Engineer: The target is tRNA(adenine(34)) deaminase: MDYMDEALKEAYEGIEKKHGGPFASVIVKDGKIIGRGHNKVLLNHDPTCHGEIEAIRDACKKTGSHDLSGAELYTTAEPCPMCLGAILWANISKVYYGCTIEDTDKIGFRDNKFYKIFSNRQSIAQEFEREKCLKLFEDYEKTNPDRY

The starting minibinder is: VSREERLARRLLRATRRELKARGVKPGNYANFEDQLLRQAANNLETALKRFARARRLARESDSPEARKERRLNLEMARSSVQTARYFLRVLAEQ

The two are predicted to dock like this:
Amino acid sequence: MDYMDEALKEAYEGIEKKHGGPFASVIVKDGKIIGRGHNKVLLNHDPTCHGEIEAIRDACKKTGSHDLSGAELYTTAEPCPMCLGAILWANISKVYYGCTIEDTDKIGFRDNKFYKIFSNRQSIAQEFEREKCLKLFEDYEKTNPDRY
Amino acid sequence: VSREERLARRLLRATRRELKARGVKPGNYANFEDQLLRQAANNLETALKRFARARRLARESDSPEARKERRLNLEMARSSVQTARYFLRVLAEQ
């Protein structure tokens, strides 16, 4: 099975319905699609509703877990920094992408520019009220919590 | 069995030994380093499955379709090994 064909079907549905840009993903584990999604930024008025994010949400809902260890993601375009971070948080082991981030730039999407901005995250984020927030972490640690 | 596949097997054995030594269980990651190690193992396991599939295809058929699928599996296996080595390099830098 060519999982990129399934991602392309998802992307064509999204643009036909005017849900957002031409971006979609499928998530595969043990030879089965466990999640899929397409860009719904315009539909949902939500800048985080990229195809990768929608597919991760779908897979996690269907499997009942935040952990997608052993899964692979097939996506129509190279992930932006936000989606790459989500992929790492989901423990997705490998990503296969079709179009490059440069191809995406040529059709007017600014994903490649965000990688430059993230080279120095302290330029856009400032520490504030650290002592108060450390207290929250101390209280959390007292609950002997599981991590993820 | 290619040199690439033998390397992947050696890396997987080493990675699994480290996972066991750290007590890392599936679905219960204690920290980022354990996650990197698990992701490396997953990639090496996938690569070995793809190497095995490529060998099976070579034995079963010499059709143009089978040759194309063999090349694809080998390419994807090598990519998975590269990804695993990247995660292990990031881990070593911690």

Analyst: All structures and binding changes here are computed predictions, not laboratory measurements.

Engineer: Would you expect R to E at position 50 to help this binder engage the target?

Analyst: No, it is predicted to hinder engagement. R50, in the binder's second helix, grazes target E72, Y74 and Y96. With glutamate, no reliable binding arrangement emerges, perhaps because its negative charge repels E72.

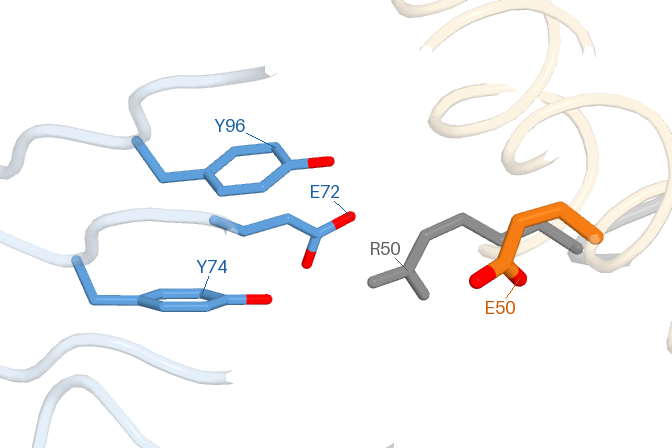
R to E at position 50, with the old side chain gray, the new one orange and target E72, Y74 and Y96 blue. Each close-up shows one of several predicted models, with close polar atoms joined by dashes; the discussion ignores those that don't recur across predictions.

Engineer: Does S to D at position 79 outperform the working design?

Analyst: No, they are predicted to perform alike, so serine stays. S79, in the third helix, hydrogen bonds to target K94 through its backbone and side chain. Aspartate substitutes a salt bridge, while binder K49 and R50 pair with target D30 and E72. The new charge pairs may only offset the lost bonds.

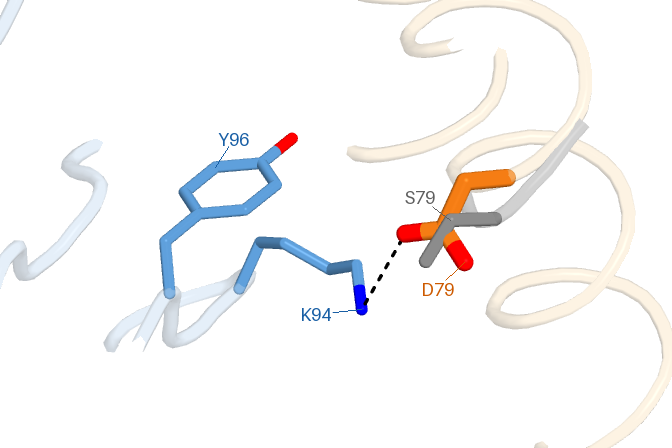
S to D at position 79, with target K94 and Y96.

Engineer: Predict the effect of Q to L at position 39 on complex formation.

Analyst: Complex formation is predicted to be favoured, making this the working design. Both side chains rest against target N91 from the second helix, but leucine may be easier to bury than a polar amide. The backbone of binder G27 also gains a hydrogen bond to target D67.

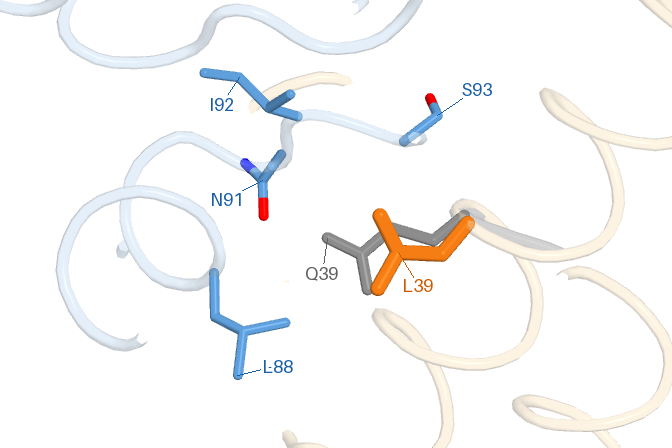
Q to L at position 39, with target L88, N91, I92 and S93.

Engineer: What would you expect F to K at position 87 to do to binding strength?

Analyst: I would expect it to weaken binding greatly. F87, in the third helix, only brushes target S93, yet the lysine variant cannot be placed reliably. That light contact doesn't explain the loss; the ring may support the binder's own fold.

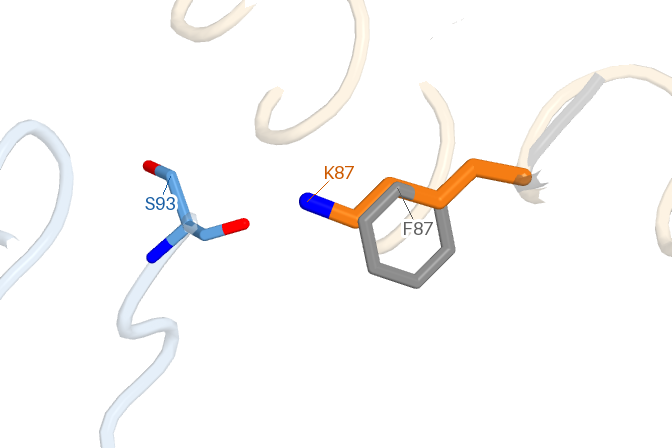
F to K at position 87, overlaid on the earlier pose, with target S93.

Engineer: Does S to W at position 80 make this a weaker binder?

Analyst: Yes, far weaker in the prediction. Binder S80 lies just within reach of target E72, K94 and Y96. Tryptophan leaves the docking uncertain, suggesting too little room for its rings.

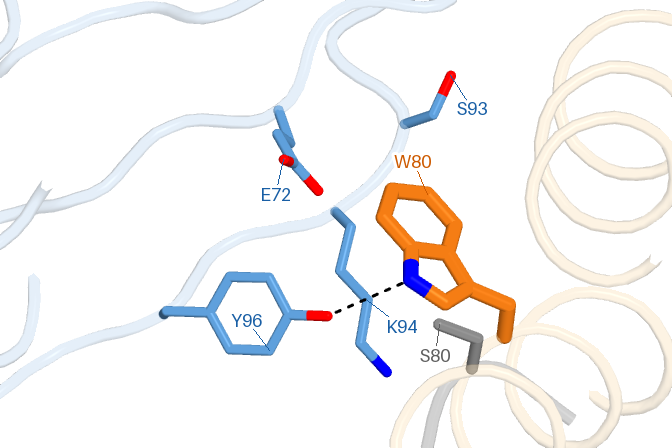
S to W at position 80, with target E72, S93, K94 and Y96.

Engineer: Is it correct that S to W at both positions 79 and 80 outperforms the working design?

Analyst: No, it is predicted to underperform badly, with no dependable complex. Changing binder S79 removes the hydroxyl that bonds to target K94, but the mutation at 80 is already damaging alone, so the share of 79 is unclear.

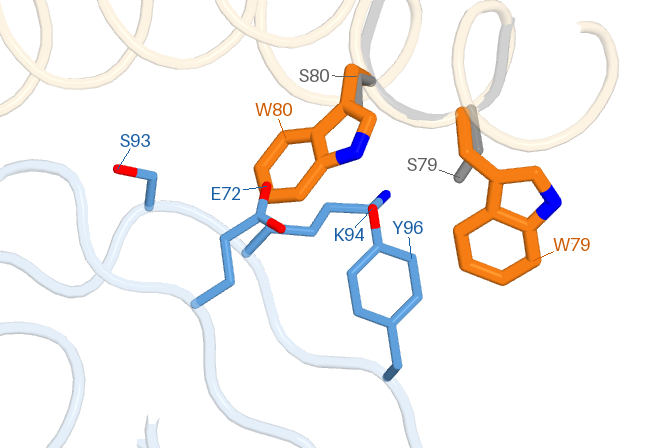
S to W at positions 79 and 80, overlaid on the earlier pose, with target E72, K94 and Y96.

Engineer: Would L to F at position 39, with S to T at position 80, help engagement?

Analyst: No, the pair is expected to hinder it. Binder F39 spreads beyond target N91 to L88 and S93, T80 hydrogen bonds to target Y96, and salt bridges form to target D30 and E72. However, binder Q35 loses its hydrogen bonds to target L88 and N91, as does binder G27 to target D67. The larger ring may displace Q35, though this trial cannot separate the mutations.

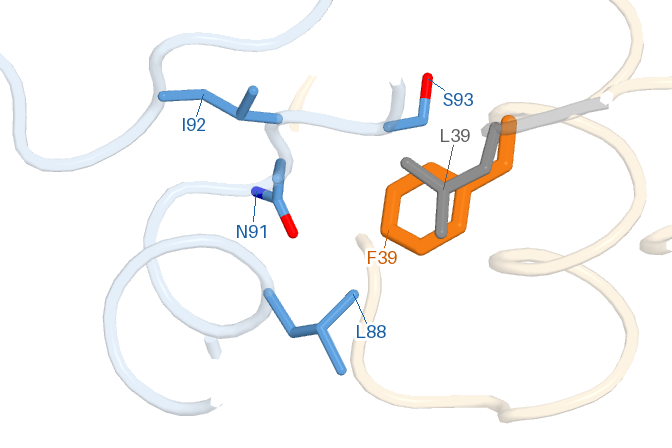
L to F at position 39, with target L88, N91, I92 and S93.

Engineer: Does T to K at position 83 outperform the working design?

Analyst: No, predicted binding is far worse. Binder T83 lies against target K94 and hydrogen bonds to it. Lysine yields no trustworthy arrangement, plausibly because it puts a long, positive side chain beside another.

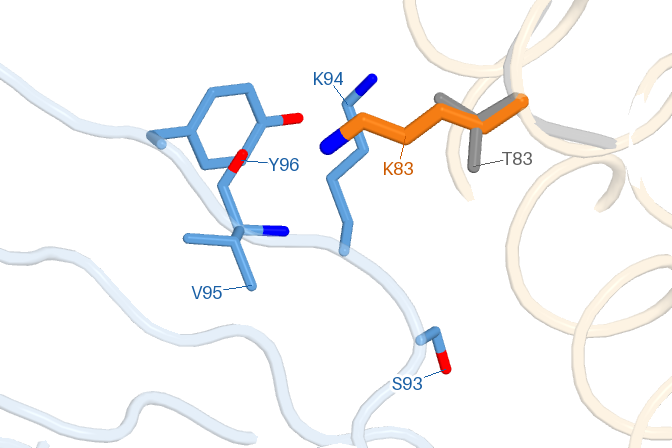
T to K at position 83, overlaid on the earlier pose, with target S93, K94 and Y96.

Engineer: Predict the outcome of G to I at position 27 with F to P at position 87.

Analyst: Complex formation is predicted to be strongly disfavoured, with no clear placement. The backbone of binder G27 bonds to target D67 from a loop. Isoleucine could restrict that loop, and proline could disrupt the third helix; either might be responsible.

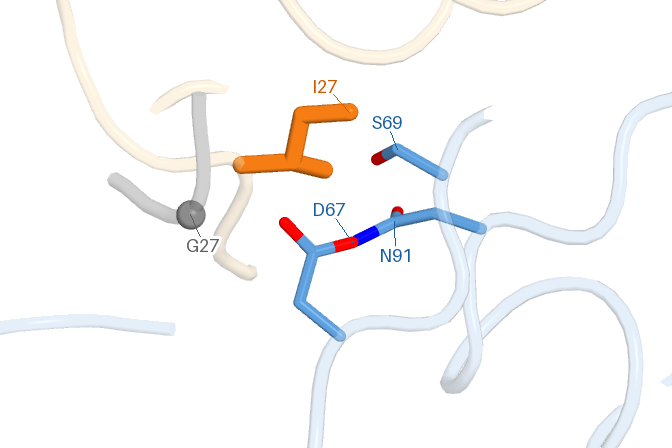
G to I at position 27, overlaid on the earlier pose, with target D67, S69 and N91.

Engineer: What would R to G at position 38 and N to D at position 42 do to binding?

Analyst: They are expected to strengthen it, and both join the working design. Position 38 has no lasting target contact before or after. Position 42 trades a hydrogen bond to target S93 for one to the backbone of target G70, and binder L39 settles against S93. Binder G27 and Y29 lose their bonds to target D67 and S69. The second helix may sit better, but neither mutation can take sole credit.

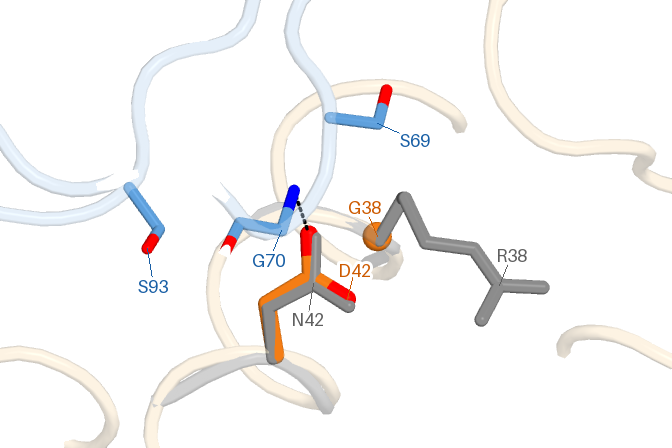
N to D at position 42 and R to G at position 38, with target S69, G70 and S93.

Engineer: Do Y to L at position 29, D to L at position 42 and F to N at position 87 make a weaker binder?

Analyst: Yes, predicted binding is much weaker, and the complex is uncertain. The binder gives up the ring against target N91, the side chain bonding to target G70, and the phenylalanine near target S93. Any of these could matter.

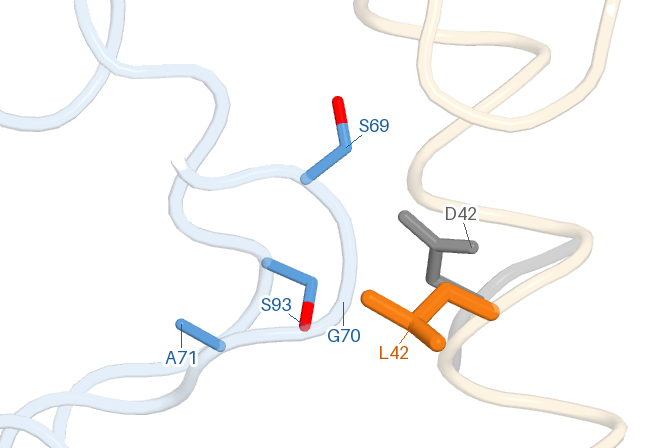
D to L at position 42, overlaid on the earlier pose, with target S69, G70 and S93.

Engineer: Is it correct that L to K at position 39 with F to W at position 87 outperforms the working design?

Analyst: No, it is predicted to fall far short. Binder K39 hydrogen bonds to target N91, replacing leucine's packing against N91 and S93. Binder W87 meets target L88 and bonds to the S93 backbone. Meanwhile, binder Y29 leaves N91, and binder Q35 loses its bonds to L88 and N91. The new contacts apparently cannot replace the old.

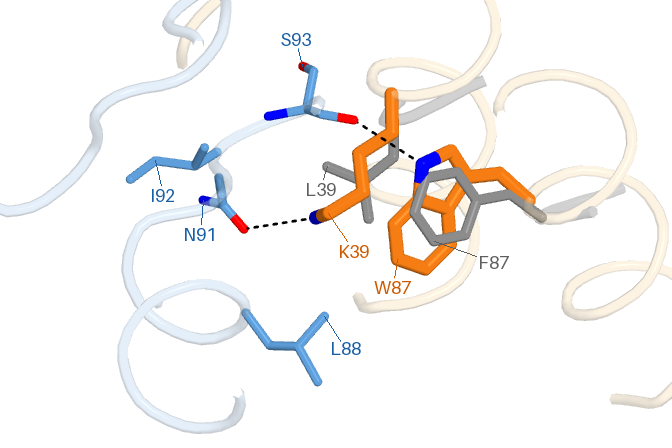
L to K at position 39 and F to W at position 87, with target L88, N91 and S93.

Engineer: Would you expect P to K at position 26 to help engagement?

Analyst: No, predicted engagement is about the same, so proline stays. This loop residue skims target D67 and S69. Lysine leans on S69, and binder D42 nestles against target G70, without evident benefit.

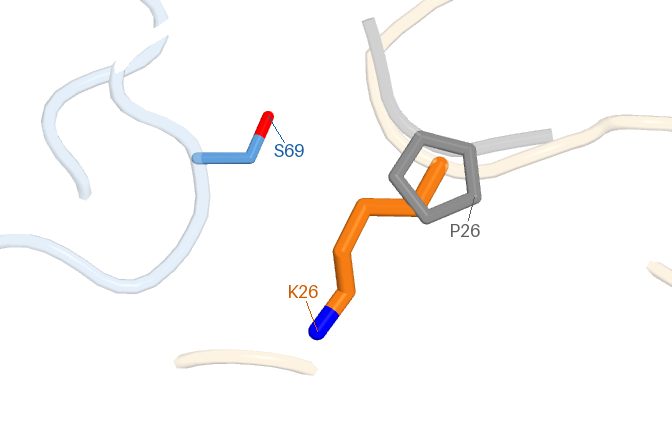
P to K at position 26, with target S69.

Engineer: Does L to R at position 74 outperform the working design?

Analyst: No, they perform alike in the prediction, and leucine is kept. Neither side chain consistently reaches the target from this spot on the third helix, which may be why.

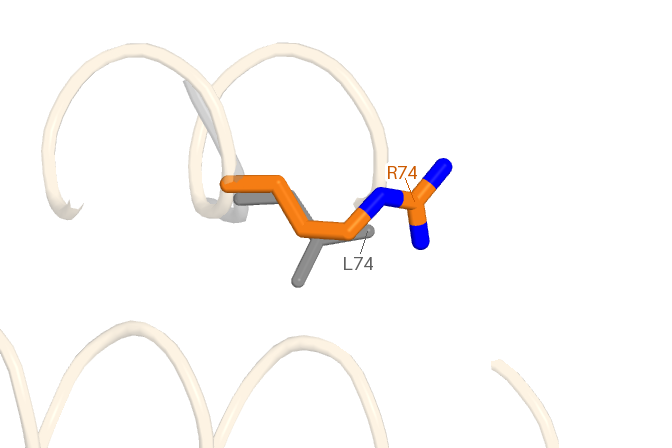
L to R at position 74, with no target residue close enough to draw.

Engineer: Predict the effect of Q to W at position 35 on complex formation.

Analyst: It is predicted to be disfavoured. Q35, in the second helix, hydrogen bonds to target N91 and the backbone of target L88. Tryptophan still bonds to N91 but merely rests against L88. Although binder S80 gains a bond to target Y96, glutamine's amide seems better suited to these polar partners.

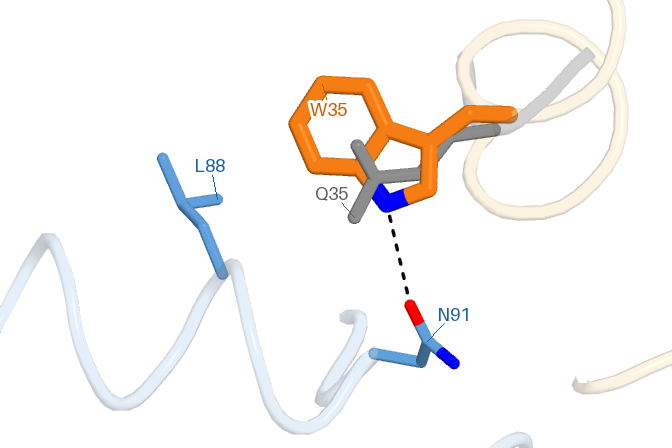
Q to W at position 35, with target L88 and N91.

Engineer: What would you expect from P to R at position 26, A to Q at position 30 and T to A at position 46?

Analyst: Stronger predicted binding, so all three enter the working design. Binder A30 has no stable target partner, whereas Q30 lies against target D146 and R147 and hydrogen bonds to the R147 backbone. R26 loses proline's faint contacts, and A46, like threonine, only grazes target E72. Binder N28 and S80 gain hydrogen bonds to target D67 and Y96, and binder M76 meets target Y74. Glutamine's longer reach is a plausible cause, but no trial isolates it.

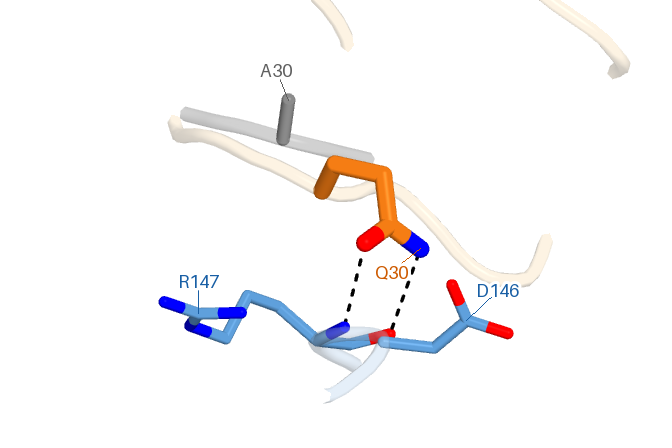
A to Q at position 30, with target D146 and R147.

Engineer: Does N to L at position 73 make this a weaker binder?

Analyst: No, it is predicted to be stronger, and the mutation is kept. Neither residue holds a target contact. Elsewhere, binder N28 gains packing against target D67, and binder D42 loses it against target S93. These shifts don't clearly explain the gain; leucine may stabilize the third helix, since it favours helices more than asparagine does.

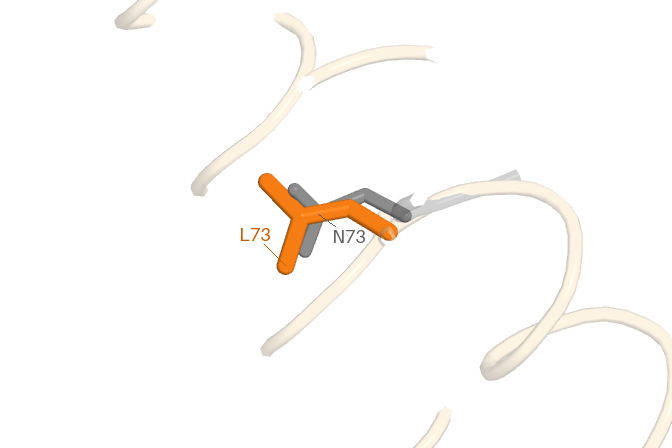
N to L at position 73, with no target residue close enough to draw.

Engineer: Which design is best overall?

Analyst: The current working design, predicted to bind far better than the start and with a confidently modelled interface: VSREERLARRLLRATRRELKARGVKRGNYQNFEDQLLGLAADNLEAALKRFARARRLARESDSPEARKERRLLLEMARSSVQTARYFLRVLAEQ

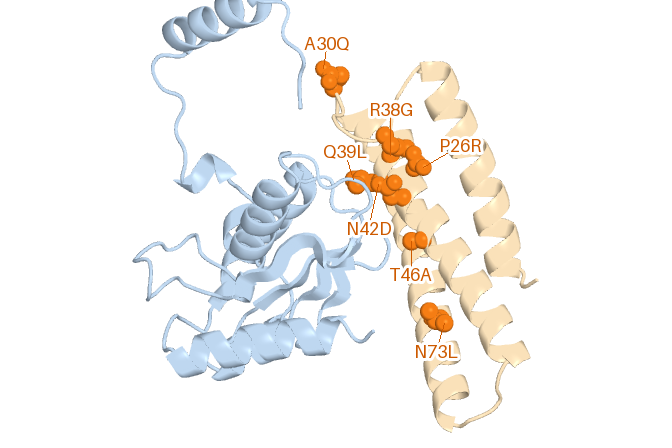
The whole final complex, with the target pale blue, the binder pale orange and side chains that differ from the start as orange spheres.

Engineer: What does this target want from a binder?

Analyst: The predictions favour small hydroxyl side chains facing the target's strands: binder S79 and T83 at target K94, and binder S80 at target Y96. Nearby, the binder's nonpolar M76 covers target Y74 and Y96, while its positive R50 pairs with target E72.

Around target L88, N91 and S93, they favour hydrogen-bonding amides at binder positions 35 and 43, with leucine at 39 and an aromatic ring at 29 for packing. Binder N28, Q30 and D42 bond to the target's loops at D67, R147 and G70, respectively, though their separate contributions are untested. Helix-friendly leucine is favoured at binder position 73, as is keeping phenylalanine at 87.

The predictions argue against giving the binder a negative charge at 50, lysine at 83 or 87, or tryptophan at 35 or 80, and against adding contacts at the expense of the hydrogen bonds from its Q35.